Client: The target is large ribosomal subunit protein uL29, from the Terrabacteria group: MRPQEIRALSDVELQARLRSVQEELFNLRFQMAIGQLQNYNRLTELKRDIARLKTEMRMRELRRQSA

The starting antibody Fv, numbered sequentially along each chain: VH: QVQLQESGPGLVKPSETLSLTCTVSGGSIRIKYVFWGWIRQPPGKGLEWIGSIYYSGRAFYNPSLKSRVTISVDTSKNQFSLKMNSMTAADTAVYYCAREVILFYETLDLTIISHIRYWGQGTLVTVSS VL: QSALTQPPSVSGAPGQRVAISCTGSSADIGAGPVFHWYQQLPRTAPKLLIYGNNKRPSGVPDRFSGSQSGTSASLVITGLQPEDEADYFCQSFEEPTFLIVFGTGTKVTVL

Predicted complex (target, then binder):
């Protein structure tokens, strides 16, 4: 996901997207463990997306505290 | 309603191979995110995980036992099995089969967890001449 | 391979509070901060008592509670009863190898 797409999400949408990405990551980690993972690039993308989503959530929390 | 029952010999001679089978009833062995495991407990002692298997045939083993243990699955019989070579008196224990559940656990760092919901009743295996 | 360390025994009178610790070392714990607990009554198979650090399965009394801090976990029994006399094991899970690690076990004696 691009930063612009993430910043456009509402707080509710941000939480829902984070959960969805985490669930897909869990499935891919399980597939890797049992020797069935085919797309390692997708694994890396999901890890990056989680980091980006968590960063945006943190930034919104900091803005609320300074207001 | 899932039930697990161990079967096999209760007595094994030193240096011989232990062969145990676990029969799964009340549900299919072909379940996503479920591992089928073997755990043992020497009399008066703690629990030791031996290994686990996914219904695809992918197995994981305790590194300390890996050289002499094989776990297999037969989905057509709804069973999984343990073979342990070169048995000694130290291998005398109650052997449990188990259903291991792999879950997504929500944390700040996202954690996979595994716990055992269903245990067999256990079978005592004695290694003696 | 490696065990989580528990005290060998704890004891208490009926109605008292007992706590059981479960401690890993950084070298022995690969699974992260989530622990499960099992109760084993004499000559029976273990039963799941607590999962996900602090969740009770249906049928487990609320006098059993669990918590986690760092690489350690604690099981607390309040209002200790004679039927609580059993062995208690913690368990963690090592990712990415999917290895199950049990604690060394704690015998609870009711005085």
């Amino acid at each position: 996901m691009r930063p612009q797409e993430i910043r456009a999400l509402s707080d509710v949408e941000l939480q829902a997207r984070l959960r969805s990405v985490q669930e897909e990551l869990f499935n891919l980690r399980f597939q890797m463990a049992i020797g069935q993972l085919q797309n390692y690039n997708r694994l890396t993308e999901l890890k990056r997306d989680i980091a980006r989503l968590k960063t945006e959530m943190r930034m919104r929390e900091l803005r609320r505290q300074s207001a | 309603q899932v039930q697990l029952q161990e079967s096999g010999p209760g007595l094994v001679k030193p240096s011989e191979t232990l062969s145990l089978t676990c029969t799964v009833s009340g549900g299919s062995i072909r379940i996503k995110y479920v591992f089928w495991g073997w755990i043992r407990q020497p009399p008066g002692k703690g629990l030791e995980w031996i290994g686990s298997i996914y219904y695809s045939g992918r197995a994981f083993y305790n590194p300390s036992l890996k050289s002499r243990v094989t776990i297999s699955v037969d989905t057509s019989k709804n069973q999984f099995s343990l073979k342990m070579n070169s048995m000694t008196a130290a291998d005398t224990a109650v052997y449990y089969c188990a259903r291991e559940v792999i879950l997504f656990y929500e944390t700040l760092d996202l954690t996979i967890i595994s716990h055992i919901r269903y245990w067999g009743q256990g079978t005592l295996v004695t290694v003696s001449s | 391979q490696s065990a989580l360390t528990q005290p060998p025994s704890v004891s208490g009178a009926p109605g008292q509070r007992v706590a059981i610790s479960c401690t890993g070392s950084s070298a022995d714990i690969g699974a992260g901060p989530v622990f499960h607990w099992y109760q084993q009554l004499p000559r029976t198979a273990p039963k799941l008592l607590i999962y996900g650090n602090n969740k009770r399965p249906s049928g487990v009394p609320d006098r059993f509670s669990g918590s986690q801090s760092g690489t350690s976990a604690s099981l607390v029994i309040t209002g200790l009863q004679p039927e609580d006399e059993a062995d208690y094991f913690c368990q963690s899970f090592e990712e990415p190898t999917f290895l199950i690690v049990f604690g060394t076990g704690t015998k609870v004696t009711v005085l």

Consultant: All structures and binding outcomes here are computed, not measured.

Client: The first step puts isoleucine in place of H:Tyr33 and phenylalanine in place of H:Leu103. The tyrosine rests against target Phe26 and Phe30 and hydrogen-bonds to Asn27; the leucine grazes Phe26. Does binding improve?

Consultant: No, a predicted regression, with no reliable placement on the target. Losing the tyrosine's ring and hydroxyl may be responsible, though two residues change together.

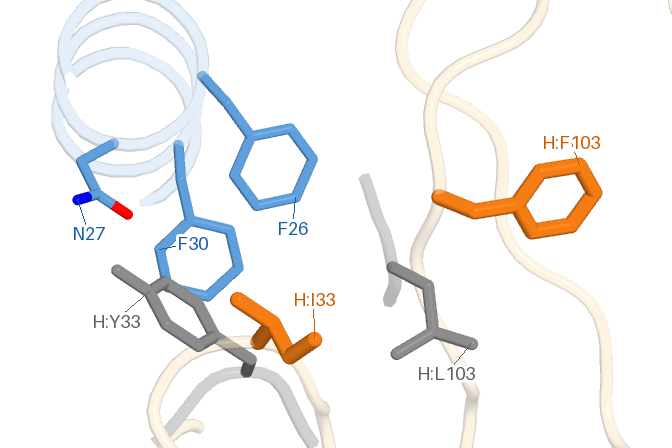
Isoleucine at H:33 and phenylalanine at H:103 near target Phe26, Asn27 and Phe30, with old side chains gray, new ones orange and target residues blue. Each close-up shows one of several predicted models, with close polar atoms joined by dashes; only those that persist from model to model count as bonds in the text.

Client: How does binding change with tryptophan in place of H:Glu106, which has no steady contact, and serine in place of H:Leu110, which lies against target Gln22 and Leu25?

Consultant: Predicted binding stays as is. Tryptophan skims target Arg19 and Gln22, and serine brushes Arg29. Both may be tolerated, or their effects may cancel.

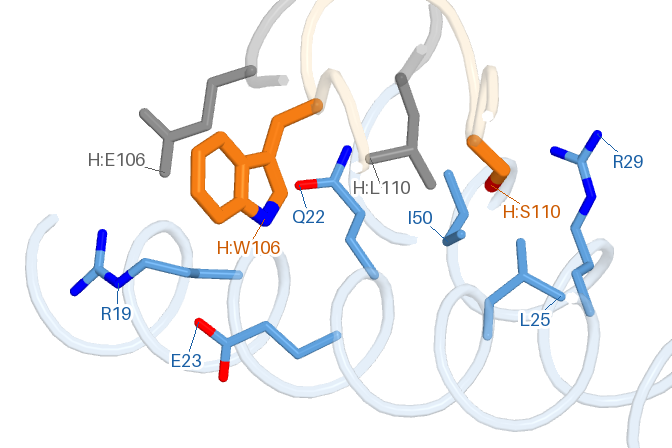
Tryptophan at H:106 and serine at H:110 with target Arg19, Gln22, Leu25 and Arg29.

Client: With serine in place of H:Phe60 and tyrosine in place of H:Leu108, which lightly touch target Ala33 and Lys54 respectively, would binding get stronger?

Consultant: No, it is expected to weaken, and the binding mode becomes uncertain. Such faint original contacts don't explain the loss.

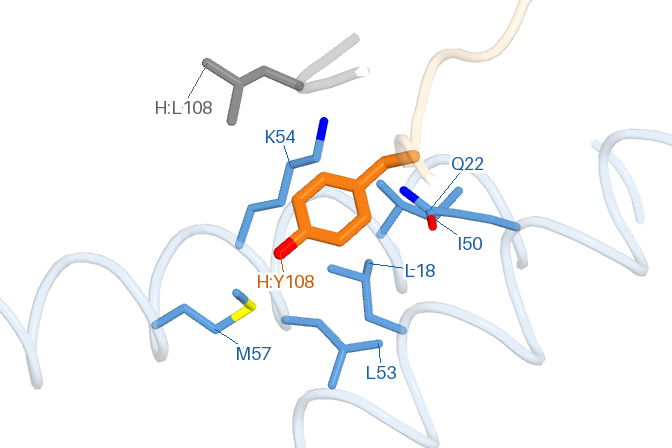
Tyrosine at H:108, overlaid on the earlier pose, near target Ile50 and Lys54.

Client: Is valine alone in place of H:Tyr33, the partner of target Phe26, Asn27 and Phe30, a gain or a loss?

Consultant: A predicted loss, with no dependable pose. This isolates the tyrosine: valine probably cannot span both target rings, and its side chain offers Asn27 no hydrogen bond.

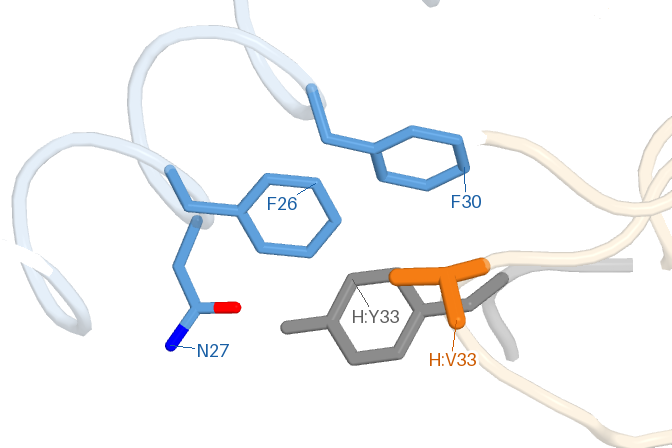
Valine at H:33 beside target Phe26, Asn27 and Phe30.

Client: H:Tyr54 sits against target Phe30 and Ile34, and H:Phe104 against Phe26. Is asparagine in place of each an improvement?

Consultant: No, the prediction is a regression, without a clear docking position. Small polar amides presumably cover this hydrophobic surface poorly.

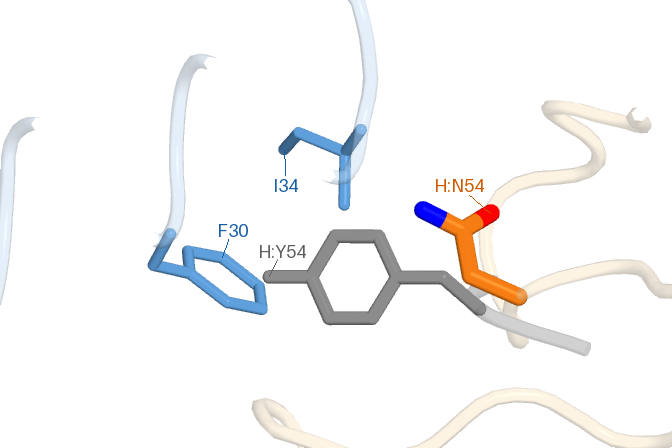
Asparagine at H:54 near target Phe30 and Ile34.

Client: What does lysine in place of H:Glu106, which holds no lasting contact, do to binding?

Consultant: It leaves computed binding about the same. Lysine only grazes target Arg19, so this side chain's charge seems to matter little.

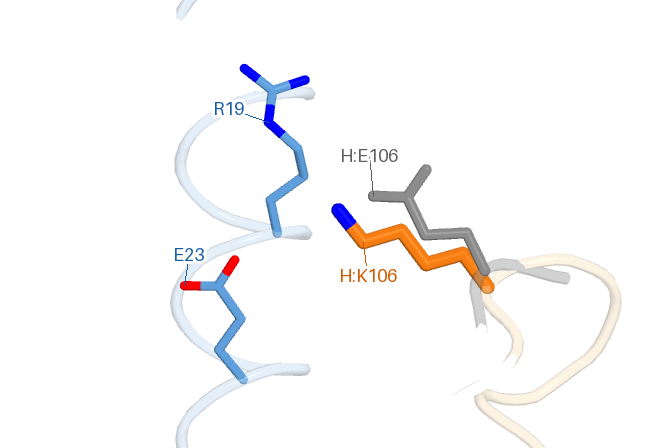
Lysine at H:106 with target Arg19 and Glu23.

Client: Take tyrosine in place of H:Phe104 and leucine in place of H:Ile112. Both old residues meet target Phe26, and the isoleucine also meets Arg29. Would binding strengthen?

Consultant: Yes, it is predicted to, and this becomes the running best. The new residues keep the same partners. A subtly better fit around Phe26 is plausible, but neither substitution can be credited alone.

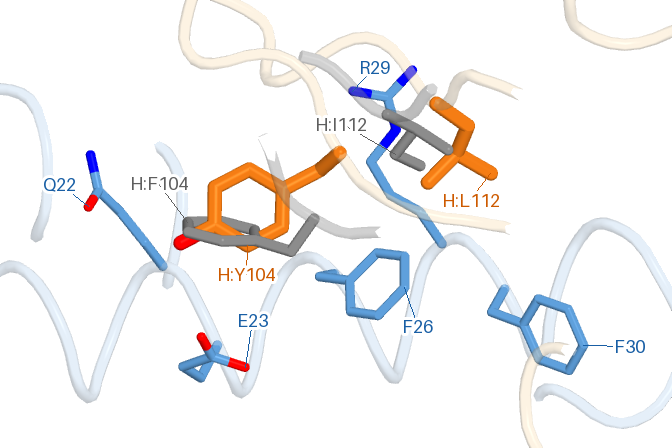
Tyrosine at H:104 and leucine at H:112 around target Phe26 and Arg29.

Client: Building on that, is isoleucine in place of H:Tyr54, which covers target Phe30 and Ile34, a gain or a loss?

Consultant: A large predicted loss, leaving the pose unresolved. Hydrophobicity alone appears insufficient; the tyrosine's reach and flat ring probably matter.

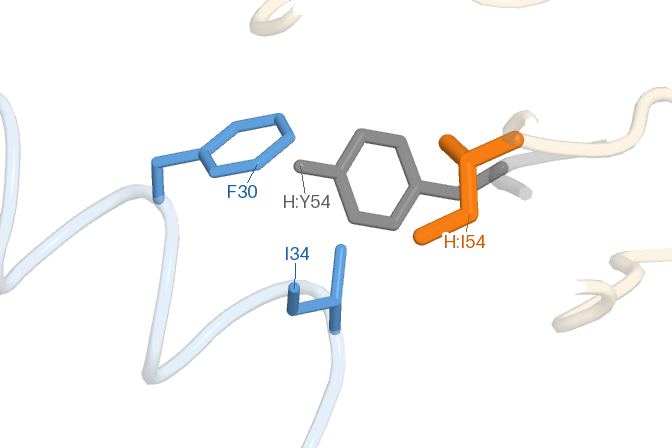
Isoleucine at H:54 beside target Phe30 and Ile34.

Client: Does asparagine in place of both H:Tyr33 and L:Asp28 improve matters? The tyrosine engages target Phe26, Asn27 and Phe30, while the aspartate has no regular partner.

Consultant: No, a severe predicted regression, with no trustworthy placement. Given the valine result, the missing tyrosine is the likelier cause.

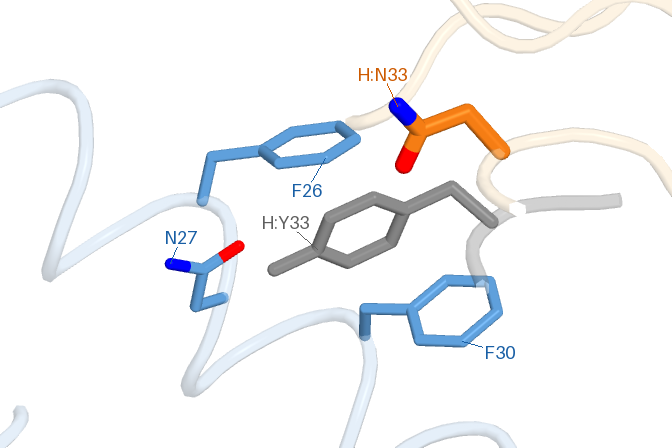
Asparagine at H:33 near target Phe26, Asn27 and Phe30.

Client: How does binding respond to asparagine in place of that same H:Tyr33, with lysine in place of H:Tyr104, which leans on target Phe26?

Consultant: It erodes in the prediction. Asparagine makes no steady contact, H:Lys32 loses its hydrogen bond to target Asn27, and H:Leu110 trades Leu25 for Glu23. The new lysine keeps Phe26 and forms a salt bridge with Glu23, but sits near positively charged Arg19. The bridge apparently cannot offset the losses.

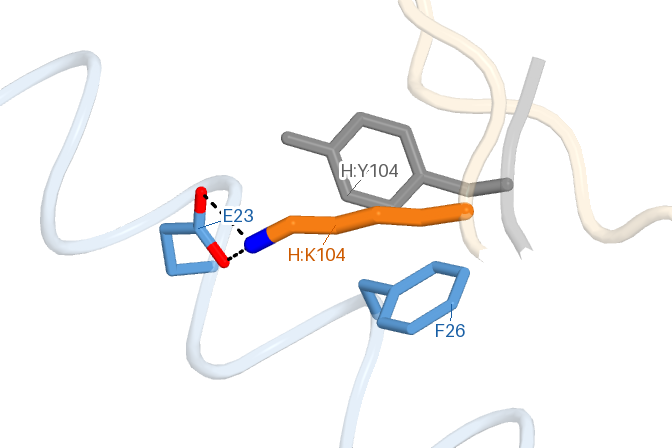
Lysine at H:104 with target Glu23 and Phe26, the old binder overlaid on the new pose.

Client: H:Thr111 brushes target Arg29, and H:Leu112 nestles against Phe26 and Arg29. With arginine in place of the threonine and aspartate in place of the leucine, would binding get stronger?

Consultant: No, it is expected to weaken sharply, and no pose is convincing. Aspartate may bury a charge against Phe26, and arginine may repel Arg29.

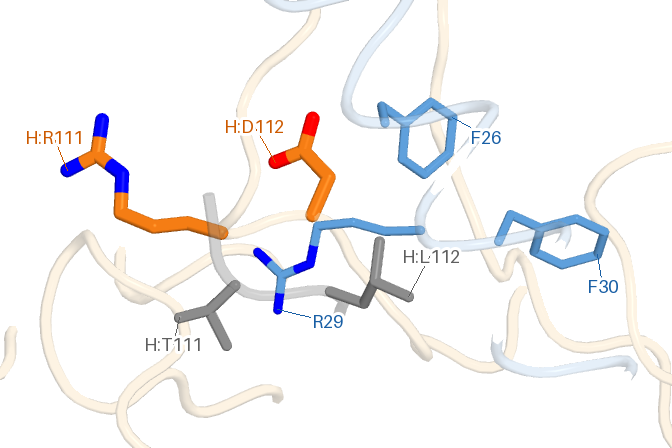
Arginine at H:111 and aspartate at H:112, overlaid on the earlier pose, near target Phe26 and Arg29.

Client: Gain or loss for arginine in place of H:Lys32 and asparagine in place of H:Tyr33? Both old residues hydrogen-bond to target Asn27, and the tyrosine also contacts Phe26 and Phe30.

Consultant: A heavy predicted loss, with the docking uncertain. Arginine keeps the positive charge but presumably cannot compensate for the absent ring.

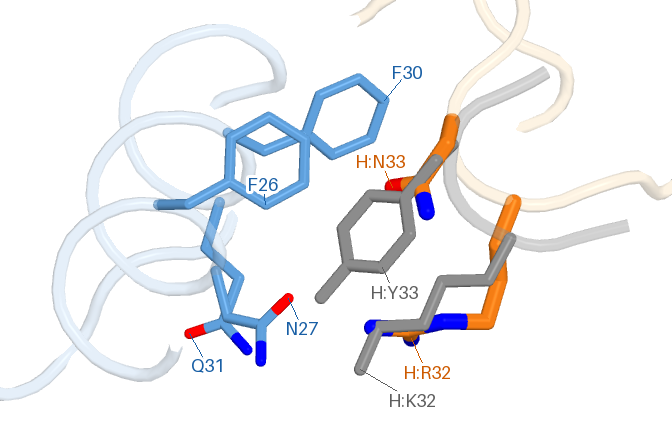
Arginine at H:32 and asparagine at H:33 with target Phe26, Asn27 and Phe30.

Client: H:Leu110 touches target Gln22 and Leu25, and its backbone hydrogen-bonds to Arg29. Is valine in its place an improvement?

Consultant: Yes, a predicted improvement, and the new running best. Valine keeps those contacts and adds Phe26, while H:Leu108 settles against target Lys54. The shorter side chain may let the loop sit closer.

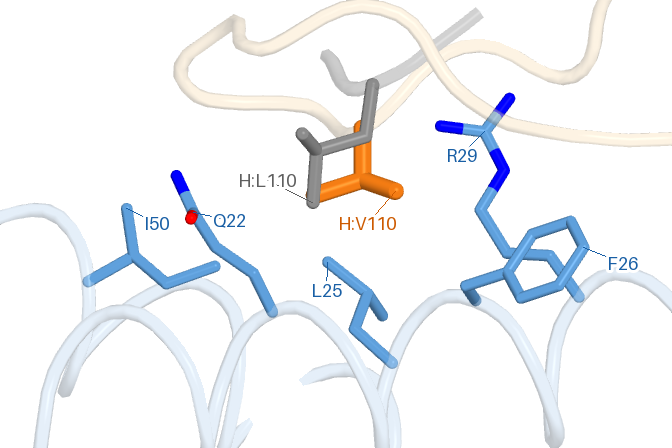
Valine at H:110 among target Gln22, Leu25, Phe26 and Arg29.

Client: What follows from serine in place of H:Tyr54, which contacts target Phe30 and Ile34, and aspartate in place of H:Ile102, which contacts Phe26 and Phe30?

Consultant: Modelled binding erodes greatly, and the binder adopts another pose. Serine meets Phe26 and aspartate forms a salt bridge with Arg29, likely a poor exchange for the hydrophobic cover over Phe30.

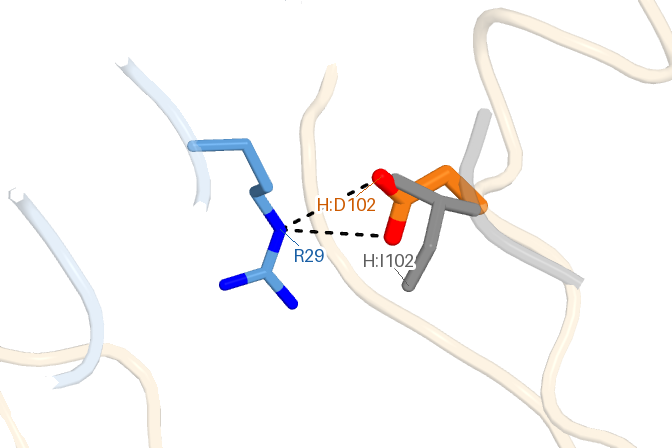
Aspartate at H:102 with target Arg29, the old binder overlaid on the new pose.

Client: Would binding strengthen with threonine in place of H:Leu103, which skims target Phe26, and tryptophan in place of L:Ile100, which has no stable target contact?

Consultant: Yes, it is predicted to, so both join the running best. Threonine still only skims Phe26 and tryptophan finds no steady target partner, so the contacts don't explain the gain.

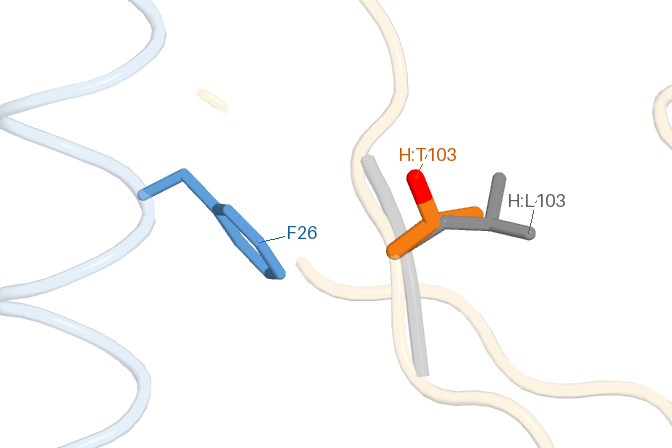
Threonine at H:103 near target Phe26.

Client: H:Asp109 forms a salt bridge with target Lys47 and a backbone hydrogen bond with Arg29, while L:Glu95 forms a salt bridge with Arg29. Is threonine in place of the first, with aspartate in place of the second, a gain or a loss?

Consultant: Neither, by prediction, so the running best stands. Both links to Arg29 survive, and the lost Lys47 bridge seems dispensable in this pairing.

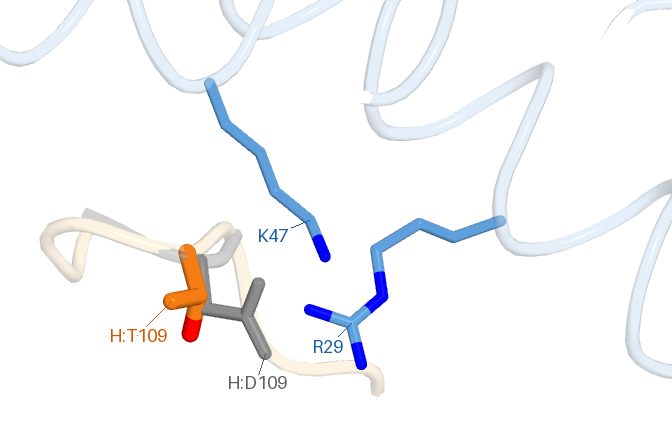
Threonine at H:109 with target Arg29 and Lys47.

Client: Is serine in place of H:Thr103, with glutamate in place of H:Leu112, an improvement? The threonine grazes target Phe26; the leucine presses against Phe26 and Arg29.

Consultant: No, a large predicted regression, without a credible pose. As with aspartate, a charge beside Phe26 is the probable problem, though neither acid appears alone.

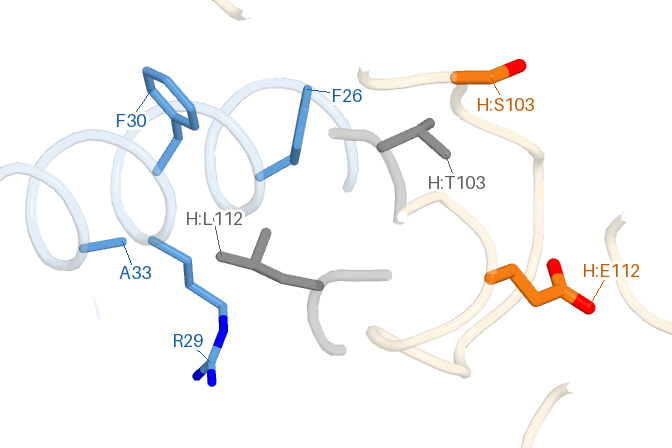
Serine at H:103 and glutamate at H:112, overlaid on the earlier pose, near target Phe26 and Arg29.

Client: Which design is best overall?

Consultant: The one carrying H:Thr103, H:Tyr104, H:Val110, H:Leu112 and L:Trp100. It is predicted to bind far better than the start, with moderate confidence in its interface: VH: QVQLQESGPGLVKPSETLSLTCTVSGGSIRIKYVFWGWIRQPPGKGLEWIGSIYYSGRAFYNPSLKSRVTISVDTSKNQFSLKMNSMTAADTAVYYCAREVITYYETLDVTLISHIRYWGQGTLVTVSS VL: QSALTQPPSVSGAPGQRVAISCTGSSADIGAGPVFHWYQQLPRTAPKLLIYGNNKRPSGVPDRFSGSQSGTSASLVITGLQPEDEADYFCQSFEEPTFLWVFGTGTKVTVL

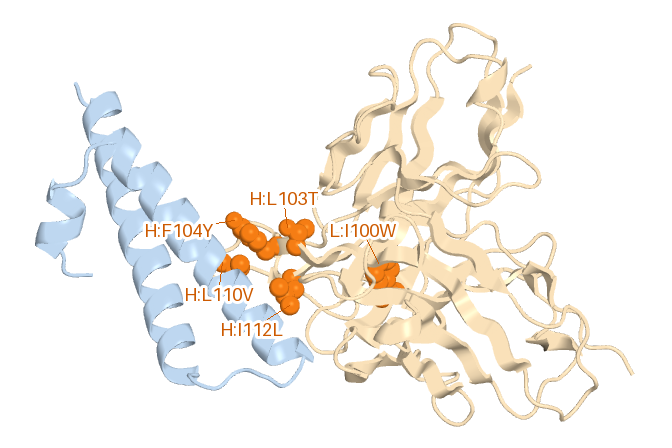
The final complex, target pale blue and binder pale orange, with side chains that differ from the start as orange spheres.

Client: What does this target want from a binder?

Consultant: The predictions favor aromatic and hydrophobic cover for the helical face bearing target Phe26, Phe30 and Ile34. Keep tyrosine at H:33 and H:54, with H:Phe35 alongside, and surround Phe26 with H:Ile102, an aromatic ring at H:104, compact valine at H:110 and leucine at H:112. Polar links complete the modelled interface: H:Lys32 and H:Tyr33 to target Asn27, and an acid at L:95 plus the backbone of H:109 and H:110 to Arg29. The side chain at H:106 looks permissive.

Avoid shrinking either key tyrosine. Also be wary of charges at H:102, H:104 or H:112: every such variant, always with a second substitution, is predicted to bind worse, even when it gains a salt bridge.